Interviewer: The target is a glycosyl transferase from the Klebsiella/Raoultella group: MHTLITVIIYGKRPIESLTLNKLLELKYDNYQLLLVNNGPELIEPNDSFLESFSIKKNKVLIINYTDNKALSFIYNMVLNDYEKYDRFVFFDDDSDIDDGFFESIDATYNNKVDLQLPLIFDNDNAYYPIIDGVIYSDEKSANEKIGKYNDLFSIGSGLIIYSNLVKKFQQRNMKLFDDNFALYGVDYSFFRRIAILKKKHQEDVNVAISSKINHSLSRTSNEYSSWRHKERLLDIVLTQRYYSKGISISTLILFKLILKEALKLRLKNIYLIISTFIIGCHPRCR

The starting minibinder is: MKLSKKEIIEKARKILEEKKEYVRENGYMFVNEEKAYENFEKSTEKDPDDFIAKFLAWFFFDDFRGEFITEENLDKKFEEFLKFVS

The predicted pose of the binder on its target:
Amino acid sequence: MHTLITVIIYGKRPIESLTLNKLLELKYDNYQLLLVNNGPELIEPNDSFLESFSIKKNKVLIINYTDNKALSFIYNMVLNDYEKYDRFVFFDDDSDIDDGFFESIDATYNNKVDLQLPLIFDNDNAYYPIIDGVIYSDEKSANEKIGKYNDLFSIGSGLIIYSNLVKKFQQRNMKLFDDNFALYGVDYSFFRRIAILKKKHQEDVNVAISSKINHSLSRTSNEYSSWRHKERLLDIVLTQRYYSKGISISTLILFKLILKEALKLRLKNIYLIISTFIIGCHPRCR
Amino acid sequence: MKLSKKEIIEKARKILEEKKEYVRENGYMFVNEEKAYENFEKSTEKDPDDFIAKFLAWFFFDDFRGEFITEENLDKKFEEFLKFVS
């Protein structure tokens, strides 16, 4: 089992990443670490934390992007360019991980498993995975294959993707993550594309719940941000462009978005909605 | 039969109270745009008489951002609805 762990870091030095500090502390060492720095500052290969990590564990592979790469590009690049690995584990830079995470992965693995998902907690409340509109929080079933489901959603951090799932997508000429999305919606696009693989191509996708992590979630914040609001608009618009159940549904949801922005006199956001739907990708993916 | 403004507000209030009851039982709820629309569509197909109230409830109470919803968030959405219909 050749495991690639990818940590995506942004706006932090390696020593400031909870994920990297936890990985350094853990006994689990049977992996290659790939650190993808999405900027804005470069991380030098001689960084003192990374040198300590390399001494204690193994050499860290580093990729620096300072041009604000779309997360979809990063996920798809790793899955495409590192095909020699059997298992891909993705983390954000702020995940609280313990040895139990990897023990659970190994305990629930069999050669048919395509994807493993952790339970996602934020401040002791369970938020993911969401299975058929219901938050799945049953720790009693945490080492079980998910049964039949129509809708499945989670986040990008803590995803465990096996090479057999990558091959199922490749055989259908599909990327795992939708490259029209840049930030919000990238992780949901993966799960929507699993649904396409199951429904349109009649592929089996075997998913197991394996472990848990704590993660800070932007969707649980009540704090308004014009930037986050725009990112969520872009997510909805692109979702309606590519994953809508029909033209009439899509039209009504877009009408709702436009009218709500108009009622708040946010005319630039109306332009953003319309132009993004027509162009078909996030501004960062152009 | 057409509904008066007062009747529309009262029916929208009942829809909001149903959502609040769900939240009380479960702590919060998750809503995305596709599920919100499906619920609206099924509700109007099954019982079309309250279309305007159901449309306004879908428009104001179902968040297009896919946020986790609490009673406080629902109260704020209802206030926004009342300002619109006043």

Designer: Every structure and outcome here comes from a computed prediction, with nothing measured in a lab.

Interviewer: What does the binder mutation R65D do?

Designer: Predicted binding is stronger, so this variant becomes the parent sequence. Arg65, in a loop, lies against the target's Arg232 and makes a backbone hydrogen bond to its Arg219. Asp65 has no lasting contact, so the benefit may come from removing a positive charge near those arginines.

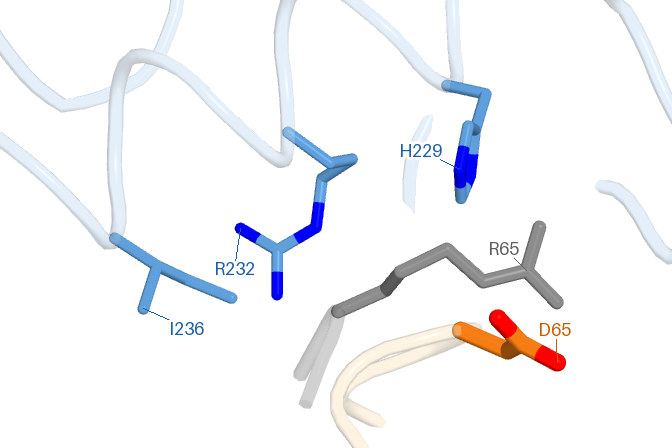
R65D near target His229, Arg232 and Ile236, with the old side chain gray, the new one orange and target residues blue. Each close-up shows one of several predicted models, with close polar atoms joined by dashes; the text goes by what most predictions agree on, which may be fewer bonds.

Interviewer: And E80N, in the fourth helix?

Designer: It ranks about level, and the parent sequence stays. Glu80 forms a salt bridge with target Lys264, which Asn80 only grazes. That charge pair seems to add little.

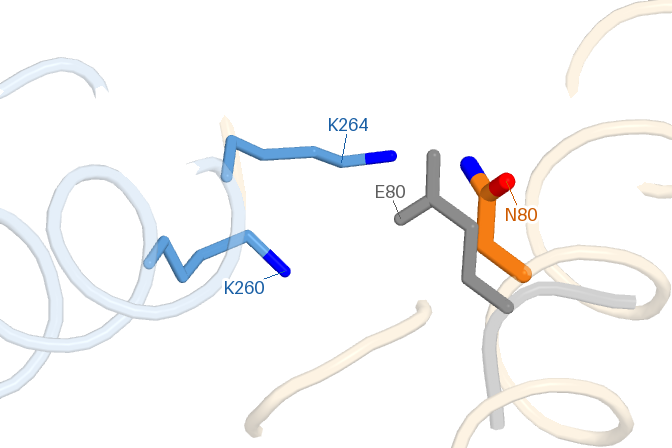
E80N with target Lys260 and Lys264.

Interviewer: What about E41L with F84V?

Designer: The pair is expected to help, and both carry forward. Neither Glu41 nor Leu41, in the second helix, holds a target contact. In the fourth helix, Phe84 rests on target Leu263, which the smaller Val84 hardly reaches. These contacts don't explain the gain.

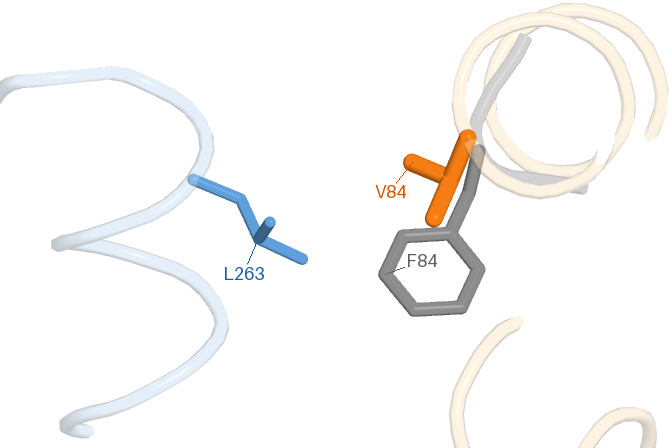
F84V beside target Leu263.

Interviewer: How do E25K and D65R fare?

Designer: They rank far lower and are dropped. Position 25, in the first helix, stays out of contact. Asp65 only brushes target Arg232, whereas Arg65 presses against it and Ile236. Renewed charge repulsion would fit the earlier R65D result, though Lys25 may contribute.

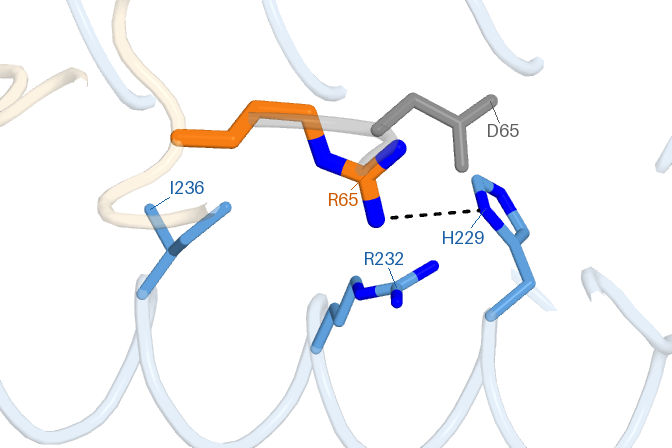
D65R near target His229, Arg232 and Ile236, with the old binder laid onto the new pose.

Interviewer: What happens with F68K, in the second strand?

Designer: Predicted binding is much weaker, so Phe68 stays. Its ring nestles among target Tyr127, Tyr128, Ile130, Ile135, Arg219 and Thr220, while Lys68 keeps only Thr220. A flexible, charged chain is probably a poor substitute in this largely aromatic and aliphatic patch.

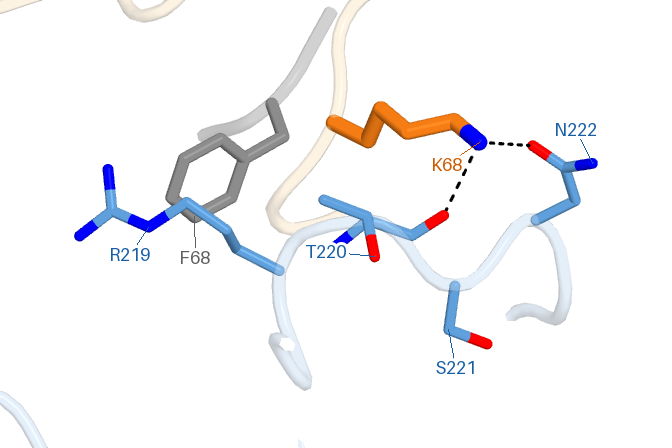
F68K near target Arg219, Thr220, Ser221 and Asn222, with the old binder laid onto the new pose.

Interviewer: And E33R together with D63E?

Designer: That variant ranks far lower and is set aside. In the second helix, Arg33 still touches target Ile253 but loses Glu33's salt bridge to Lys256. In the loop, Glu63 preserves Asp63's salt bridge to target Lys260 but not its close packing. Reversing a charge beside a lysine is a plausible cause, but neither mutation is tested alone.

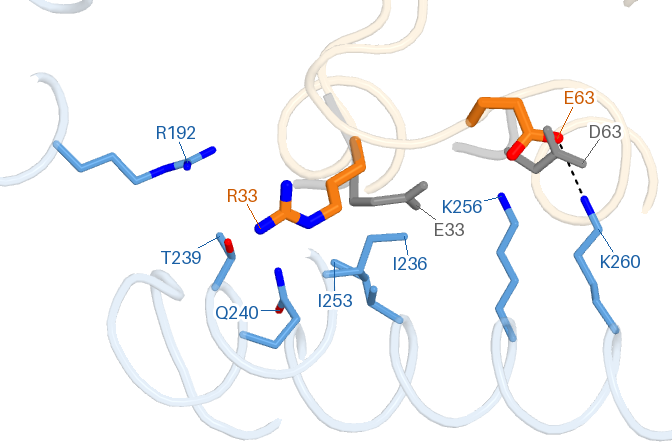
E33R and D63E with target residues including Ile253, Lys256 and Lys260.

Interviewer: What do Y28H and V84R do?

Designer: They are expected to hurt badly, and neither is kept. In the parent sequence, loop residue Tyr28 touches and hydrogen-bonds to target Asn125 and Tyr127, while Val84 skims Leu263. The variant cannot be placed reliably on the target, so its new contacts are unknown.

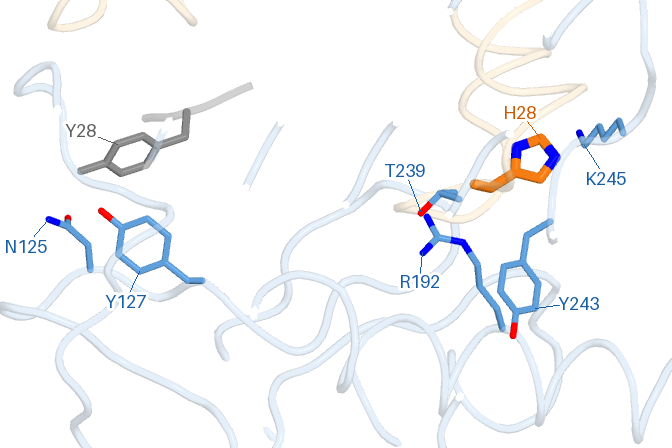
Y28H near target Asn125 and Tyr127, with the variant laid onto the earlier design's pose.

Interviewer: How about D63L with D65E?

Designer: Predicted binding weakens sharply, so both aspartates remain. Leu63 still lies against target Lys260 but cannot form Asp63's salt bridge. Glu65 trades a glancing contact with target Arg232 for a salt bridge to Arg192. A new charge pair evidently doesn't guarantee a better design.

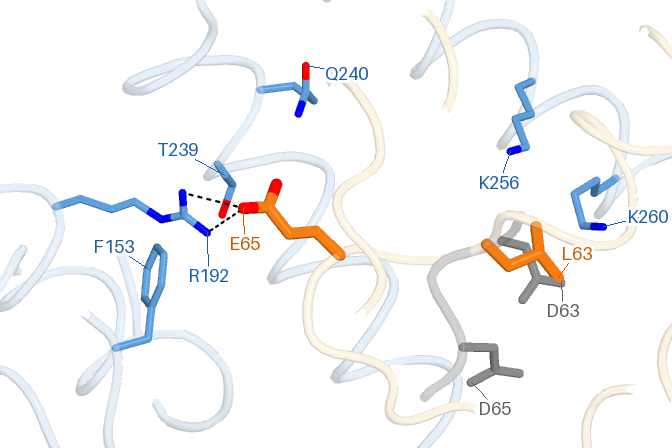
D63L and D65E near target Arg192, Lys256 and Lys260, with the old binder laid onto the new pose.

Interviewer: And S43I plus V85I?

Designer: This ranks lower, leaving the parent sequence unchanged. Neither position, in the second and fourth helices respectively, engages the target before or after. Elsewhere, binder Phe40 gains contact with target Leu252, while Glu33 loses its salt bridge to target Lys256. The effect may be indirect, through altered helix packing.

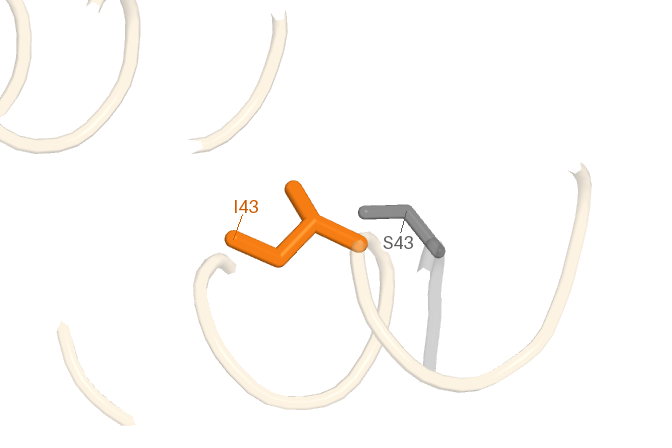
S43I, with no target residue close enough to be drawn.

Interviewer: What comes of E34N and F59D?

Designer: They rank far lower and are discarded. Glu34, in the second helix, hydrogen-bonds to target Ser244 and the Lys245 backbone. Phe59, in the third, lies across target Lys256, Leu259, Lys260 and Leu263. The variant has no dependable modelled placement. Aspartate would suit those leucines poorly, but its effect can't be separated from Asn34's.

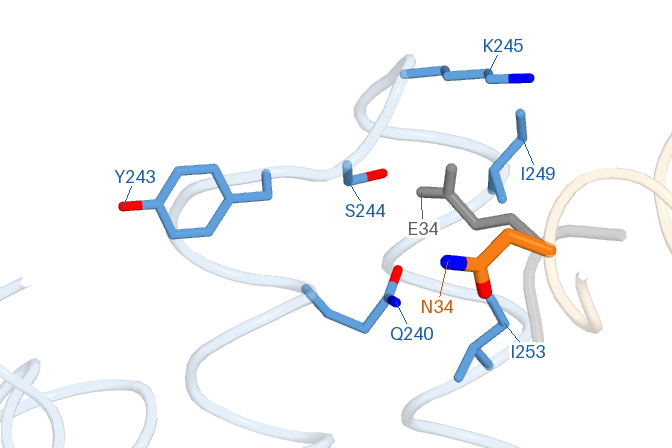
E34N near target Ser244, Lys245, Ile249 and Ile253, with the variant laid onto the earlier design's pose.

Interviewer: What about E38K with E80Q?

Designer: Predicted binding is weaker, so both glutamates stay. Glu38, in the second helix, pairs with target Lys245, whereas Lys38 merely grazes Ile249. Gln80 gives up the salt bridge to target Lys264. Since E80N loses that bridge at no clear cost, position 38 is the likelier cause.

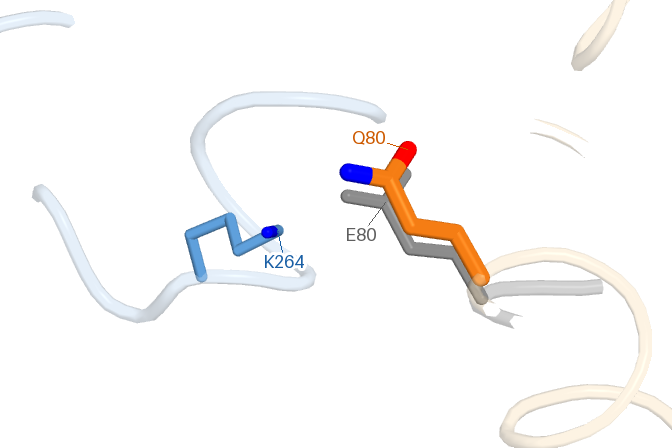
E80Q beside target Lys264.

Interviewer: And Y28K with Y37S?

Designer: This variant ranks higher and becomes the parent sequence. Lys28 loses Tyr28's hydrogen bonds to target Asn125 and Tyr127, but bonds to the Ala126 backbone and lies along Tyr127 and Ile135. In the second helix, Ser37 keeps target Ile249 and releases Leu252, which binder Leu41 now meets. Binder Phe55 also reaches target Phe255, and Glu34 moves its hydrogen bonding to target Gln240. The smaller serine may let the helices settle closer, though neither mutation can take sole credit.

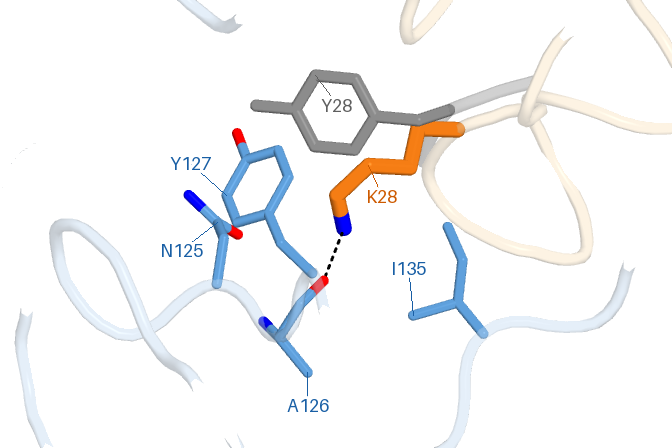
Y28K with target Asn125, Ala126, Tyr127 and Ile135.

Interviewer: How do F30L and D65F fare?

Designer: Together they are expected to hurt greatly, and are not kept. Phe30, in the first strand, touches target Ile130, but Leu30 meets Arg219 instead. Phe65 loses the backbone hydrogen bond that Asp65 now makes to target Arg232, and neighbouring Phe64 loses target His229 and Leu233. Either mutation could be responsible.

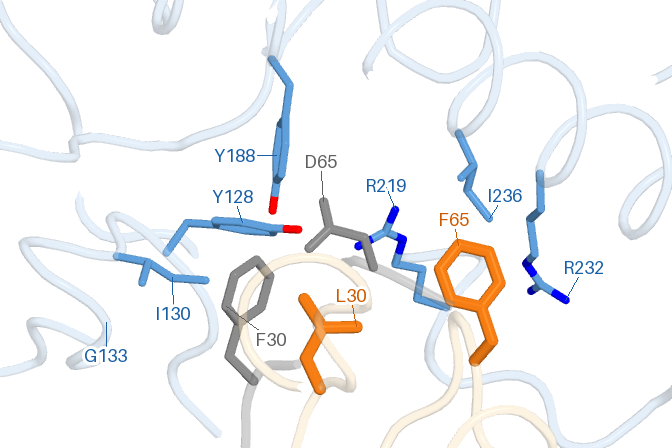
F30L and D65F with target residues including Ile130, Arg219 and Arg232.

Interviewer: What does F30W do?

Designer: It ranks far lower, so Phe30 stays. The binder shifts, with Trp30 against target Arg228 and Arg232 instead of Ile130, and Lys28 loses its hold on target Ala126, Tyr127 and Ile135. The larger ring probably doesn't fit where phenylalanine sits.

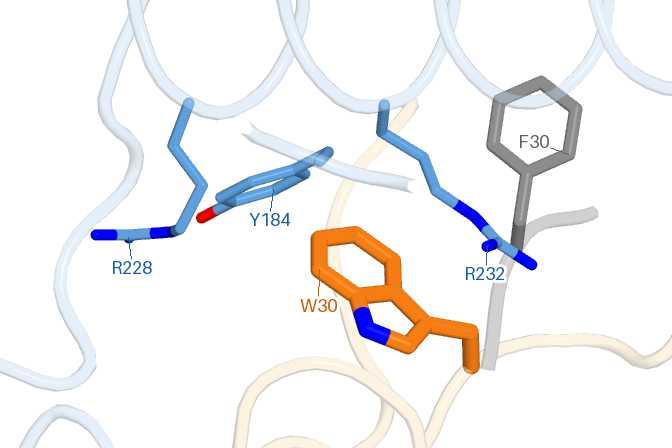
F30W near target Tyr184, Arg228 and Arg232, with the old binder laid onto the new pose.

Interviewer: Which design is best overall?

Designer: The one carrying Y28K, Y37S, E41L, R65D and F84V. It ranks far above the start, with a confidently predicted interface: MKLSKKEIIEKARKILEEKKEYVRENGKMFVNEEKASENFLKSTEKDPDDFIAKFLAWFFFDDFDGEFITEENLDKKFEEFLKVVS

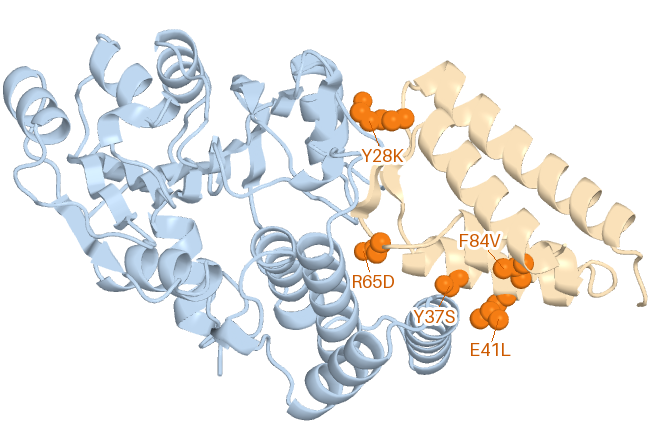
The final complex, with the target pale blue, the binder pale orange and side chains that differ from the start as orange spheres.

Interviewer: So what does this target want from a binder?

Designer: The predictions favor aromatic side chains on its hydrophobic patches. Single mutations support binder Phe68 against target Tyr127, Tyr128, Ile130 and Ile135, and binder Phe30 against Ile130. Binder Leu41, Phe55, Trp58, Phe59 and Phe64 cover the target's helical surface, though their individual worth is untested. Lysine at binder position 28 and a small serine at 37 are favored as a pair.

Around that core, the predictions favor acidic residues facing the target's basic ones: binder Glu33 with Lys256, Asp63 with Lys260 and Asp65 by Arg232. They also lean toward keeping binder Glu34 and Glu38, while Glu80's salt bridge looks dispensable. They argue against lysine at 68, tryptophan at 30 and arginine at 65, and, less certainly because those mutations come in pairs, against positive charge at 33 or 38.